# A minibinder at the strand edge of a DUF2642 protein

The target is a DUF2642 domain-containing protein from Bacillota, and the sequence used here may be just one domain of it.

Target sequence: MAVIPTGASPELFALLRTNVGATVTVIPVVGSPVTGVLDSINGNLIQVTPPGAPPVYLVLNYIVQVTVETT

Starting binder, 82 residues: SFLRDLRNDPEVLSSAEIYAPGDVIIYIFKMKDGTWRVVIVRNGVEKLVKLGSEEEELFNLLKEVAPDLTDDMIEVILDHFR

The two are predicted to dock like this:
């Protein structure tokens, strides 16, 4: 399990870009945690799709924490 | 609430959520008739914006409500609805 500090850091970006397709849990500054598949990264915008739900778009500098699920 | 009503509305064709800086969550609903319903949630308060069928209206609303979204980010989000 990997935990990354807030903001659009190079470390956060590197973690996410190597884990596209993995299940992640994203904790935004406001709102509930979002758990789903990391579908894409476009600049500072990530797309996470929870099972059976619409896609969620998050701007990296709005994220408190990301956890990447390991198998 | 506006959000609950739209989540249960059979006239919704597709939807997406945006978590943007400034403590705002934006919920976008594309209706079967091609019009938009956007629920903007800030500090737990919902605001519903009804838009016509022009994508430019949605683009401009997103730029206004979430100015940290770049034009490229908005295009990526709009691609979901295309």
């Amino acid at each position: 399990m990997a935990v990354i500090p807030t903001g659009a850091s190079p470390e956060l970006f590197a973690l996410l870009r190597t884990n596209v397709g993995a299940t992640v849990t994203v904790i935004p500054v406001v709102g509930s945690p979002v758990t789903g598949v990391l579908d894409s990264i476009n600049g500072n915008l990530i797309q996470v799709t929870p099972p059976g739900a619409p896609p969620v778009y998050l701007v990296l500098n709005y994220i408190v924490q990301v956890t990447v699920e390991t198998t | 609430s506006f959000l609950r009503d739209l989540r249960n509305d059979p006239e919704v064709l597709s939807s997406a959520e945006i978590y943007a800086p400034g403590d705002v969550i934006i919920y976008i609903f594309k209706m079967k008739d091609g019009t938009w319903r956007v629920v903007i949630v800030r500090n737990g308060v919902e605001k519903l914006v009804k838009l016509g069928s022009e994508e430019e209206e949605l683009f401009n609303l997103l730029k206004e409500v979430a100015p940290d979204l770049t034009d490229d980010m908005i295009e990526v989000i709009l691609d979901h609805f295309r």

The site centers on target P55 to V59, whose backbone is available for strand pairing. Target P28, V30, V34 and Y62 flank this stretch, as does a second target patch comprising N42, N44 and L45. In the starting model, the binder pairs its first strand with the target through E17 and Y19, and lays its third helix across that second patch.

All structures and binding effects here are computed rather than measured, with each verdict resting on how a structure predictor rates the interface. Each candidate is built on the incumbent, the best design so far, and compared with it. Residues belong to the binder unless marked as the target's.

## The paired strand and the helix beside it

Candidate 1, A20L/V24N/I77T, scores far below the starting design. I77, on the third helix, rests against target L45 and Y57, while loop residues A20 and V24 only graze the target near its Y62. The variant cannot be placed reliably, so its new contacts are unknown. A smaller, polar threonine plausibly covers the hydrophobic patch less well, although the loop replacements could also contribute.

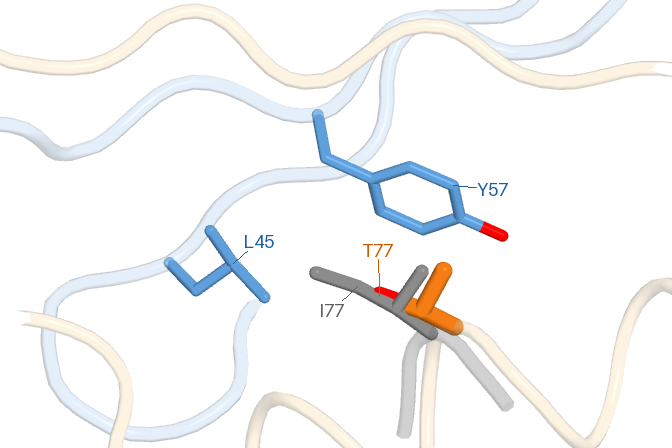
I77T beside target L45 and Y57, with the old side chain gray, the new one orange and target residues blue. Throughout, dashed lines are the polar contacts of just the one model drawn; only those that persist from model to model count as bonds in the text.

Candidate 2 carries A16Y/A20P and is strongly disfavored by the calculation. A16, on the first strand, originally touches target Y57, and A20 follows the paired segment. No dependable binding arrangement emerges. Tyrosine may be too bulky at 16, or proline may distort the strand's exit.

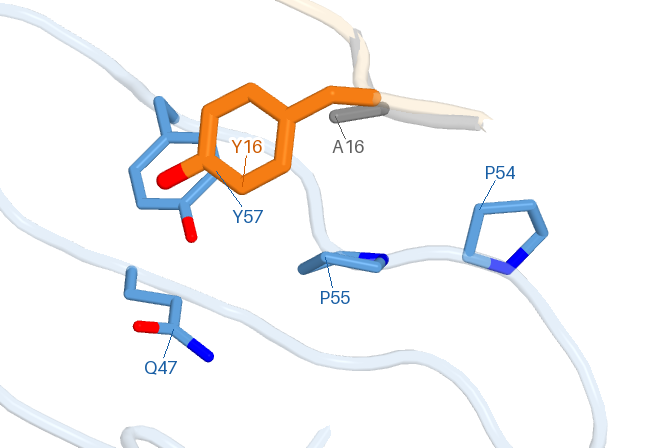
A16Y, overlaid on the earlier design's pose, near target Q47, P54, P55 and Y57.

With E17V/A20Y/D23Y, candidate 3 is predicted to bind much more weakly. E17 makes backbone hydrogen bonds to target P55 and Y57 and leans on target V56; loop residue D23 meets target V30. Valine could in principle keep those bonds, but the docking is too uncertain to show whether it does, or where the new tyrosines lie.

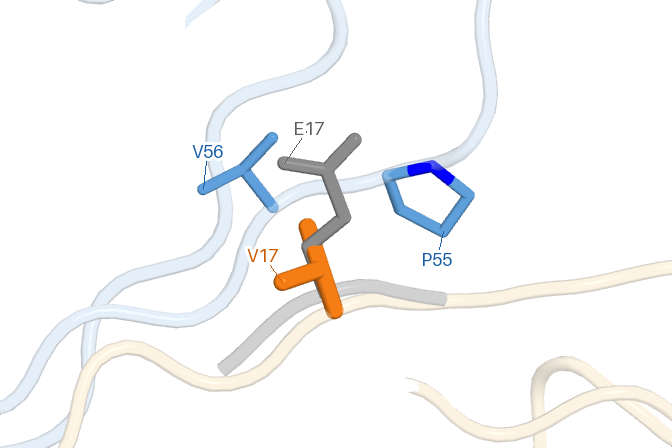
E17V next to target P55 and V56.

In candidate 4, Y19F/L69A/V76H, the modelled interface deteriorates sharply. Y19 nestles among target P28, V34, V56, L58 and Y62 while its backbone bonds to target Y57 and V59. Helix residue V76 covers target N42 and L45, and loop residue L69 brushes target V59. The variant has no trustworthy pose, so the lost hydroxyl, shortened leucine and more polar histidine all remain possible causes.

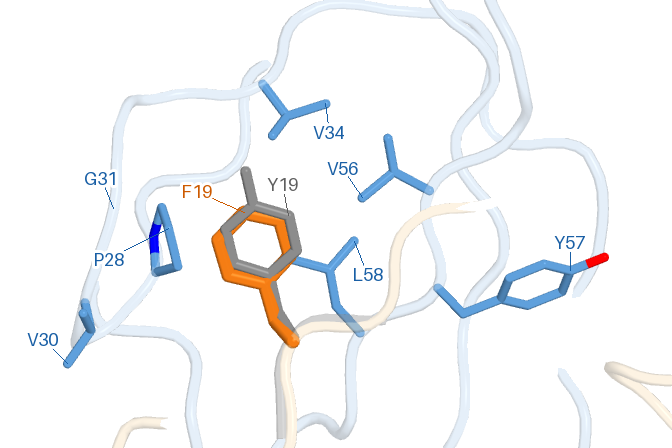
Y19F among target P28, V34, V56, Y57 and L58.

Candidate 5, L69A/I77A, comes out far behind in the prediction. Both hydrophobic side chains shrink to a methyl group, and the binder's placement becomes uncertain. Less coverage of target L45 and Y57 by position 77 is a reasonable inference, though L69 may also support the binder's own fold.

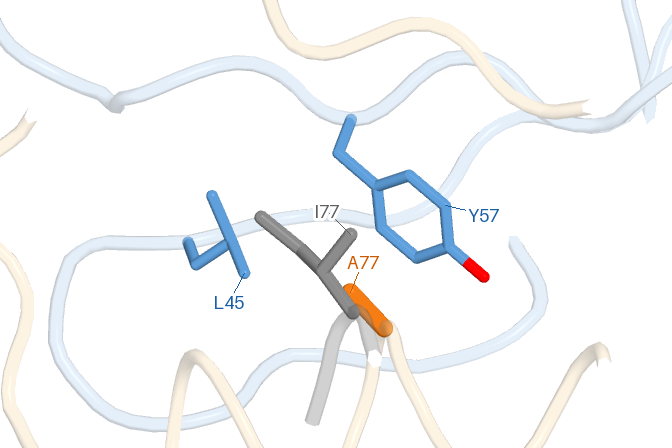
I77A facing target L45 and Y57.

Candidate 6 introduces I18L/I25Y/I77Y and scores far below the incumbent. Beforehand, strand residue I18 lightly touches target Y57, and I25, on the second strand, skims target V30 and G31. Afterwards there is no reliable complex to inspect. Tyrosine at 77 may crowd target L45 and Y57, and losing two beta-branched residues may unsettle the strands.

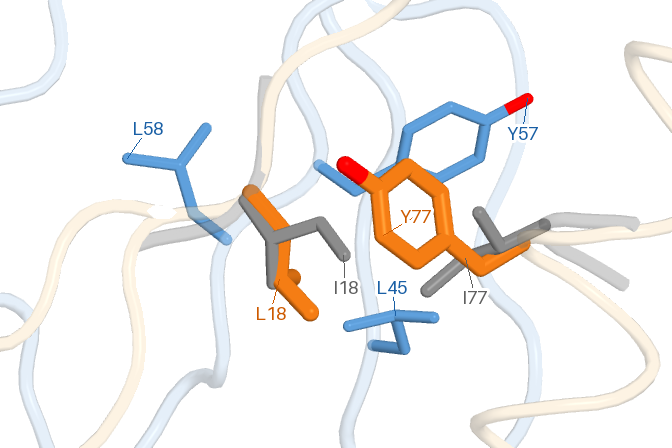
I77Y and I18L with target L45, Y57 and L58.

The calculation heavily disfavors candidate 7, A16K/Y19H/D23N. The replacements put a charge where A16 meets target Y57, remove one where D23 meets target V30, and give position 19 a smaller, more polar ring. Histidine may suit that largely hydrophobic pocket poorly, but the model settles on no convincing arrangement.

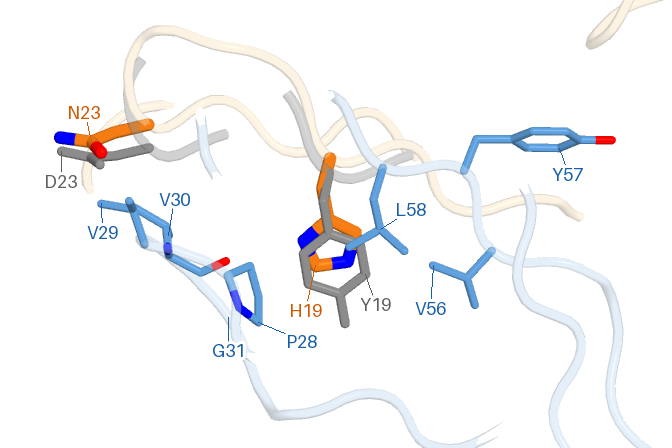
Y19H and D23N near target P28, V30, V56 and L58.

## The first strand and its following loop

Candidate 8, Y19L/A20W/P21M, scores about level with the incumbent and is not kept. L19 holds on to target V34, V56 and L58 but loses target P28 and Y62, along with the backbone bond to target V59. W20 now lies against target V59 and Y62, as P21 did, whereas M21 hardly reaches target Y62. D23 also leaves target V30. The tryptophan's added packing may offset these losses.

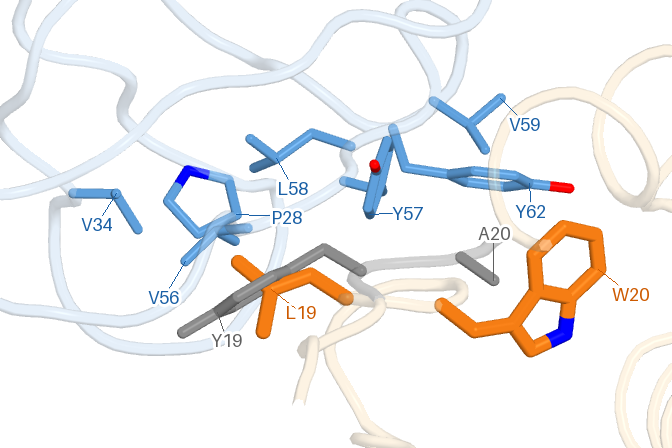
Y19L and A20W with target P28, V34, V56, L58, V59 and Y62.

For candidate 9, S15L/A16M/G22I, predicted binding is much weaker. The original residues are all small: S15 sits on target P54, A16 on target Y57, and G22 at the fringe of target Y62. With no credible pose for the variant, crowding along the strand and strain in the loop are only conjectures.

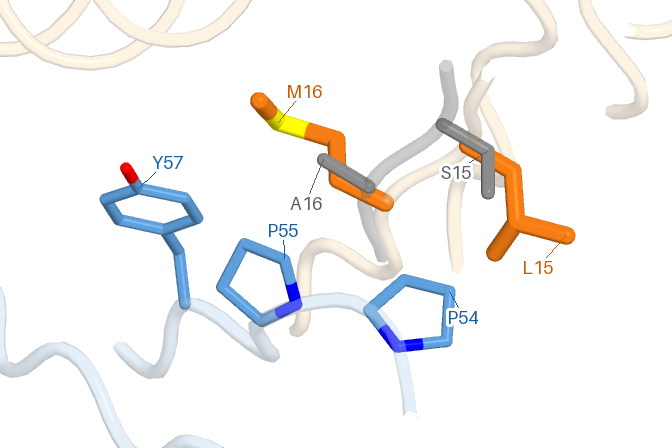
A16M and S15L beside target P54, P55 and Y57.

Candidate 10, P21A/G22P/T70S, scores above the starting design and becomes the incumbent. A21 gives up most of the packing that P21 had with target V59 and Y62, but P22 settles against target V29 and Y62. Elsewhere, I18 closes on target Y57, and loop residue D68 gains both packing and a hydrogen bond with target Y62. D23 loses target V30, and helix residue M73 loses target V59. Position 70 has no lasting contact before or after. Moving the proline may reshape the loop favorably, although no replacement is tested alone.

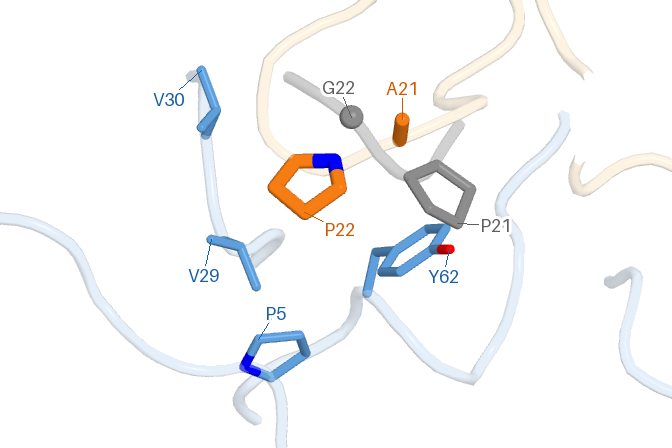
G22P and P21A near target V29, V30 and Y62, with the old binder overlaid on the new pose.

## The third helix and the strand's core

Candidate 11 adds A16V/A20D/M73E and comes out behind in the prediction. V16 keeps target Y57 and also reaches target P55. D20, like the alanine, only skirts target V59 and Y62. Where M73 lay against target N44 and L45, E73 hydrogen-bonds to the backbone of the former and still touches the latter. These contacts do not explain the decline, though an unpartnered charge at 20 could be costly.

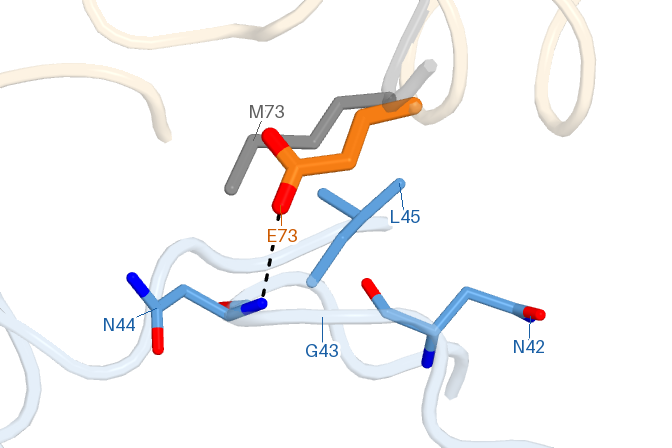
M73E beside target N42, G43, N44 and L45.

With A16Y/E17F/Y19W in candidate 12, the modelled interface deteriorates greatly. Larger aromatic side chains replace the residues that fit against target Y57, target V56 and the pocket by target P28 and V34. The binder no longer docks with confidence, perhaps because the added bulk holds the two backbones apart.

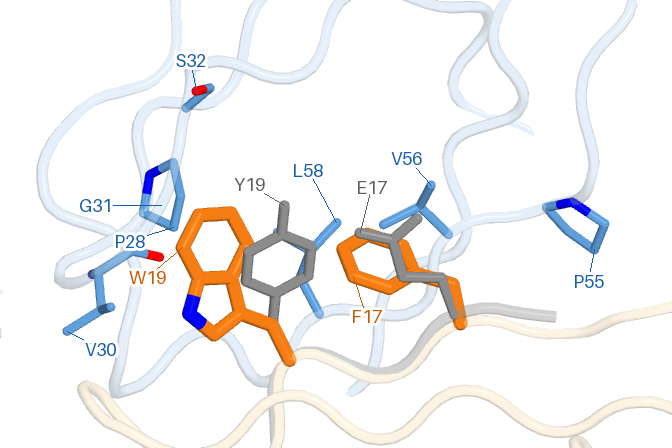
Y19W and E17F, overlaid on the earlier design's pose, near target P28, P55, V56 and L58.

Candidate 13, L69I/M73E, is favored by the calculation, and both replacements carry forward. I69 sits against target V59, which leucine only brushed. E73 again bonds to the backbone of target N44 and touches target L45, while V76 loses its own contact with that leucine. Glutamate can serve both roles, since its carboxylate accepts hydrogen bonds and its methylene groups can pack. Candidate 11 shares M73E, so the different outcomes point to the accompanying replacements without establishing what E73 does alone.

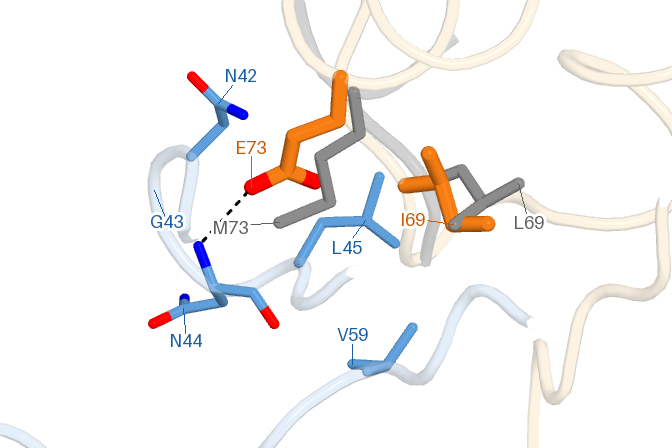
M73E and L69I with target N44, L45 and V59.

## The periphery and the strand contacts

Candidate 14, L13K/V45E/D79N, leaves the prediction essentially unchanged, and the incumbent stays. These binder positions lie on the first strand, fourth strand and third helix, respectively. None engages the target consistently in either form, which probably explains why the changes in charge are tolerated.

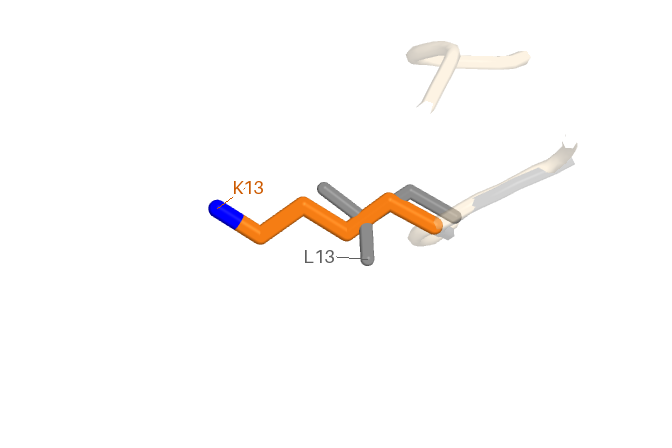
L13K, with no target residue close enough to draw.

Candidate 15, E17N/I18G/E73F, falls far behind in the prediction. In the incumbent, E17 pairs with the target strand, I18 rests on target Y57, and E73 bonds to target N44. Glycine removes a packing side chain and tends to loosen strands, while a phenylalanine ring cannot replace the carboxylate's hydrogen bond. Either could matter, as could N17, but the variant's placement is unresolved.

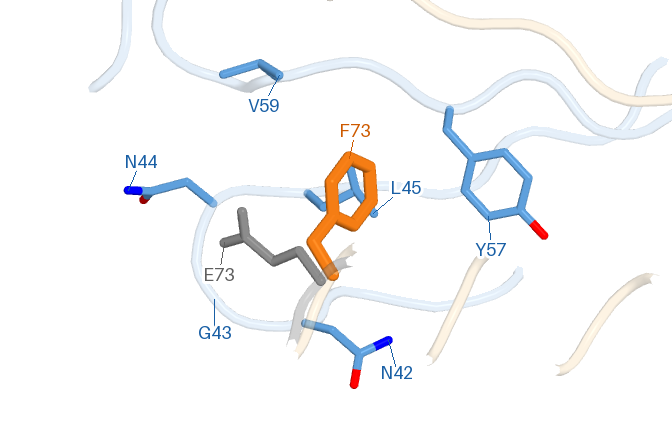
E73F, overlaid on the earlier design's pose, near target N44, L45, Y57 and V59.

Candidate 16, F2Y/S15A/V24T, is predicted to bind more tightly and takes over as incumbent. S15 by now only grazes target P54 and P55, whereas A15 fits against target P54; a methyl group plausibly suits that nonpolar ring. T24 comes just within reach of target V30, and position 2, on the first helix, still makes no regular contact. I25 gains packing with target V30 and V76 recovers target L45, while packing lapses between D68 and target Y62 and between I69 and target V59. The gain belongs to the set as a whole.

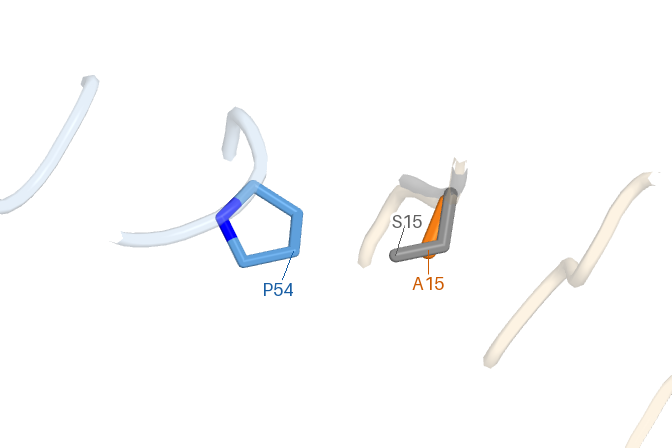
S15A next to target P54.

Candidate 17, A15L/E17D, scores far below the incumbent. L15 still meets target P54, and D17 preserves the backbone bonds to target P55 and Y57 and the contact with target V56. I25 leaves target V30, while D68 and I69 regain their packing. These modest shifts do not account for so large a drop. Aspartate's low strand propensity and leucine's bulk are possible reasons.

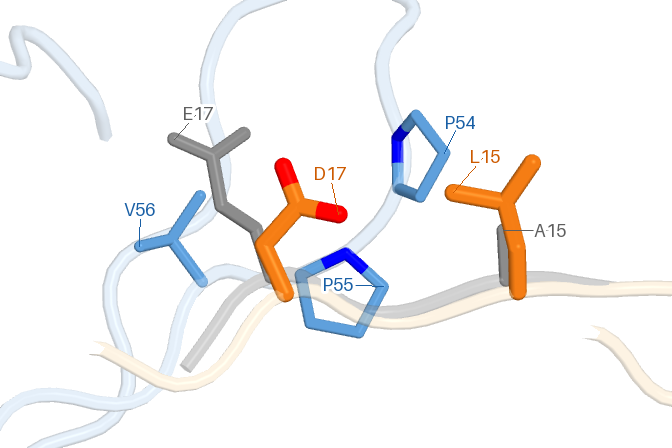
E17D and A15L beside target P54, P55 and V56.

## The whole interface

The best design is candidate 16, which carries F2Y/S15A/P21A/G22P/V24T/L69I/T70S/M73E relative to the start. It scores far above the starting design, and its interface is predicted with confidence.

Final sequence: SYLRDLRNDPEVLSAAEIYAAPDTIIYIFKMKDGTWRVVIVRNGVEKLVKLGSEEEELFNLLKEVAPDISDDEIEVILDHFR

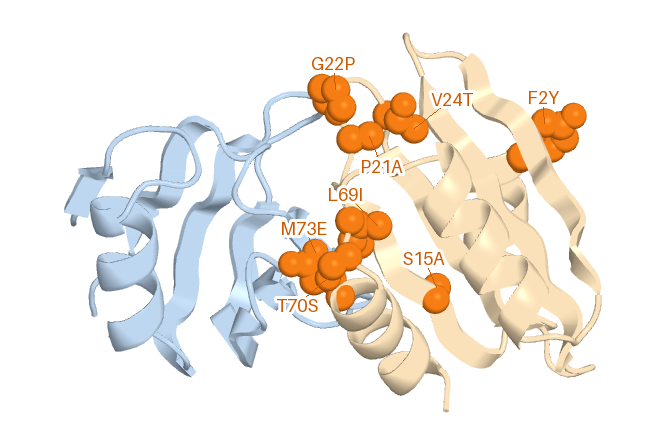
The final complex, with the target pale blue, the binder pale orange and side chains that differ from the start shown as orange spheres.

The predictions favor a binder strand whose positions 17 and 19 pair with the backbone of target P55, Y57 and V59. Along it, they favor small residues at 15 and 16 against target P54 and Y57, glutamate at 17 over target V56, and isoleucine at 18 on target Y57. Tyrosine at 19 fills the pocket of target P28, V34, V56 and L58; leucine there breaks even in the company of W20 and M21.

On the helix side, the preferred design covers target L45 with the branched hydrophobic V76 and I77, rests H80 on target P55, and offers a hydrogen bond from E73 to the backbone of target N44. Elsewhere, P22 packs against target Y62, D68 hydrogen-bonds to it, and I25 covers target V30.

The calculation disfavors combinations that enlarge 15 or 16, replace E17, put another aromatic residue at 19, strip the side chain at 18 or 69, or exchange I77 for a smaller or aromatic residue. Because every candidate changes several positions, these are cautions about combinations and only suggest what each residue does alone.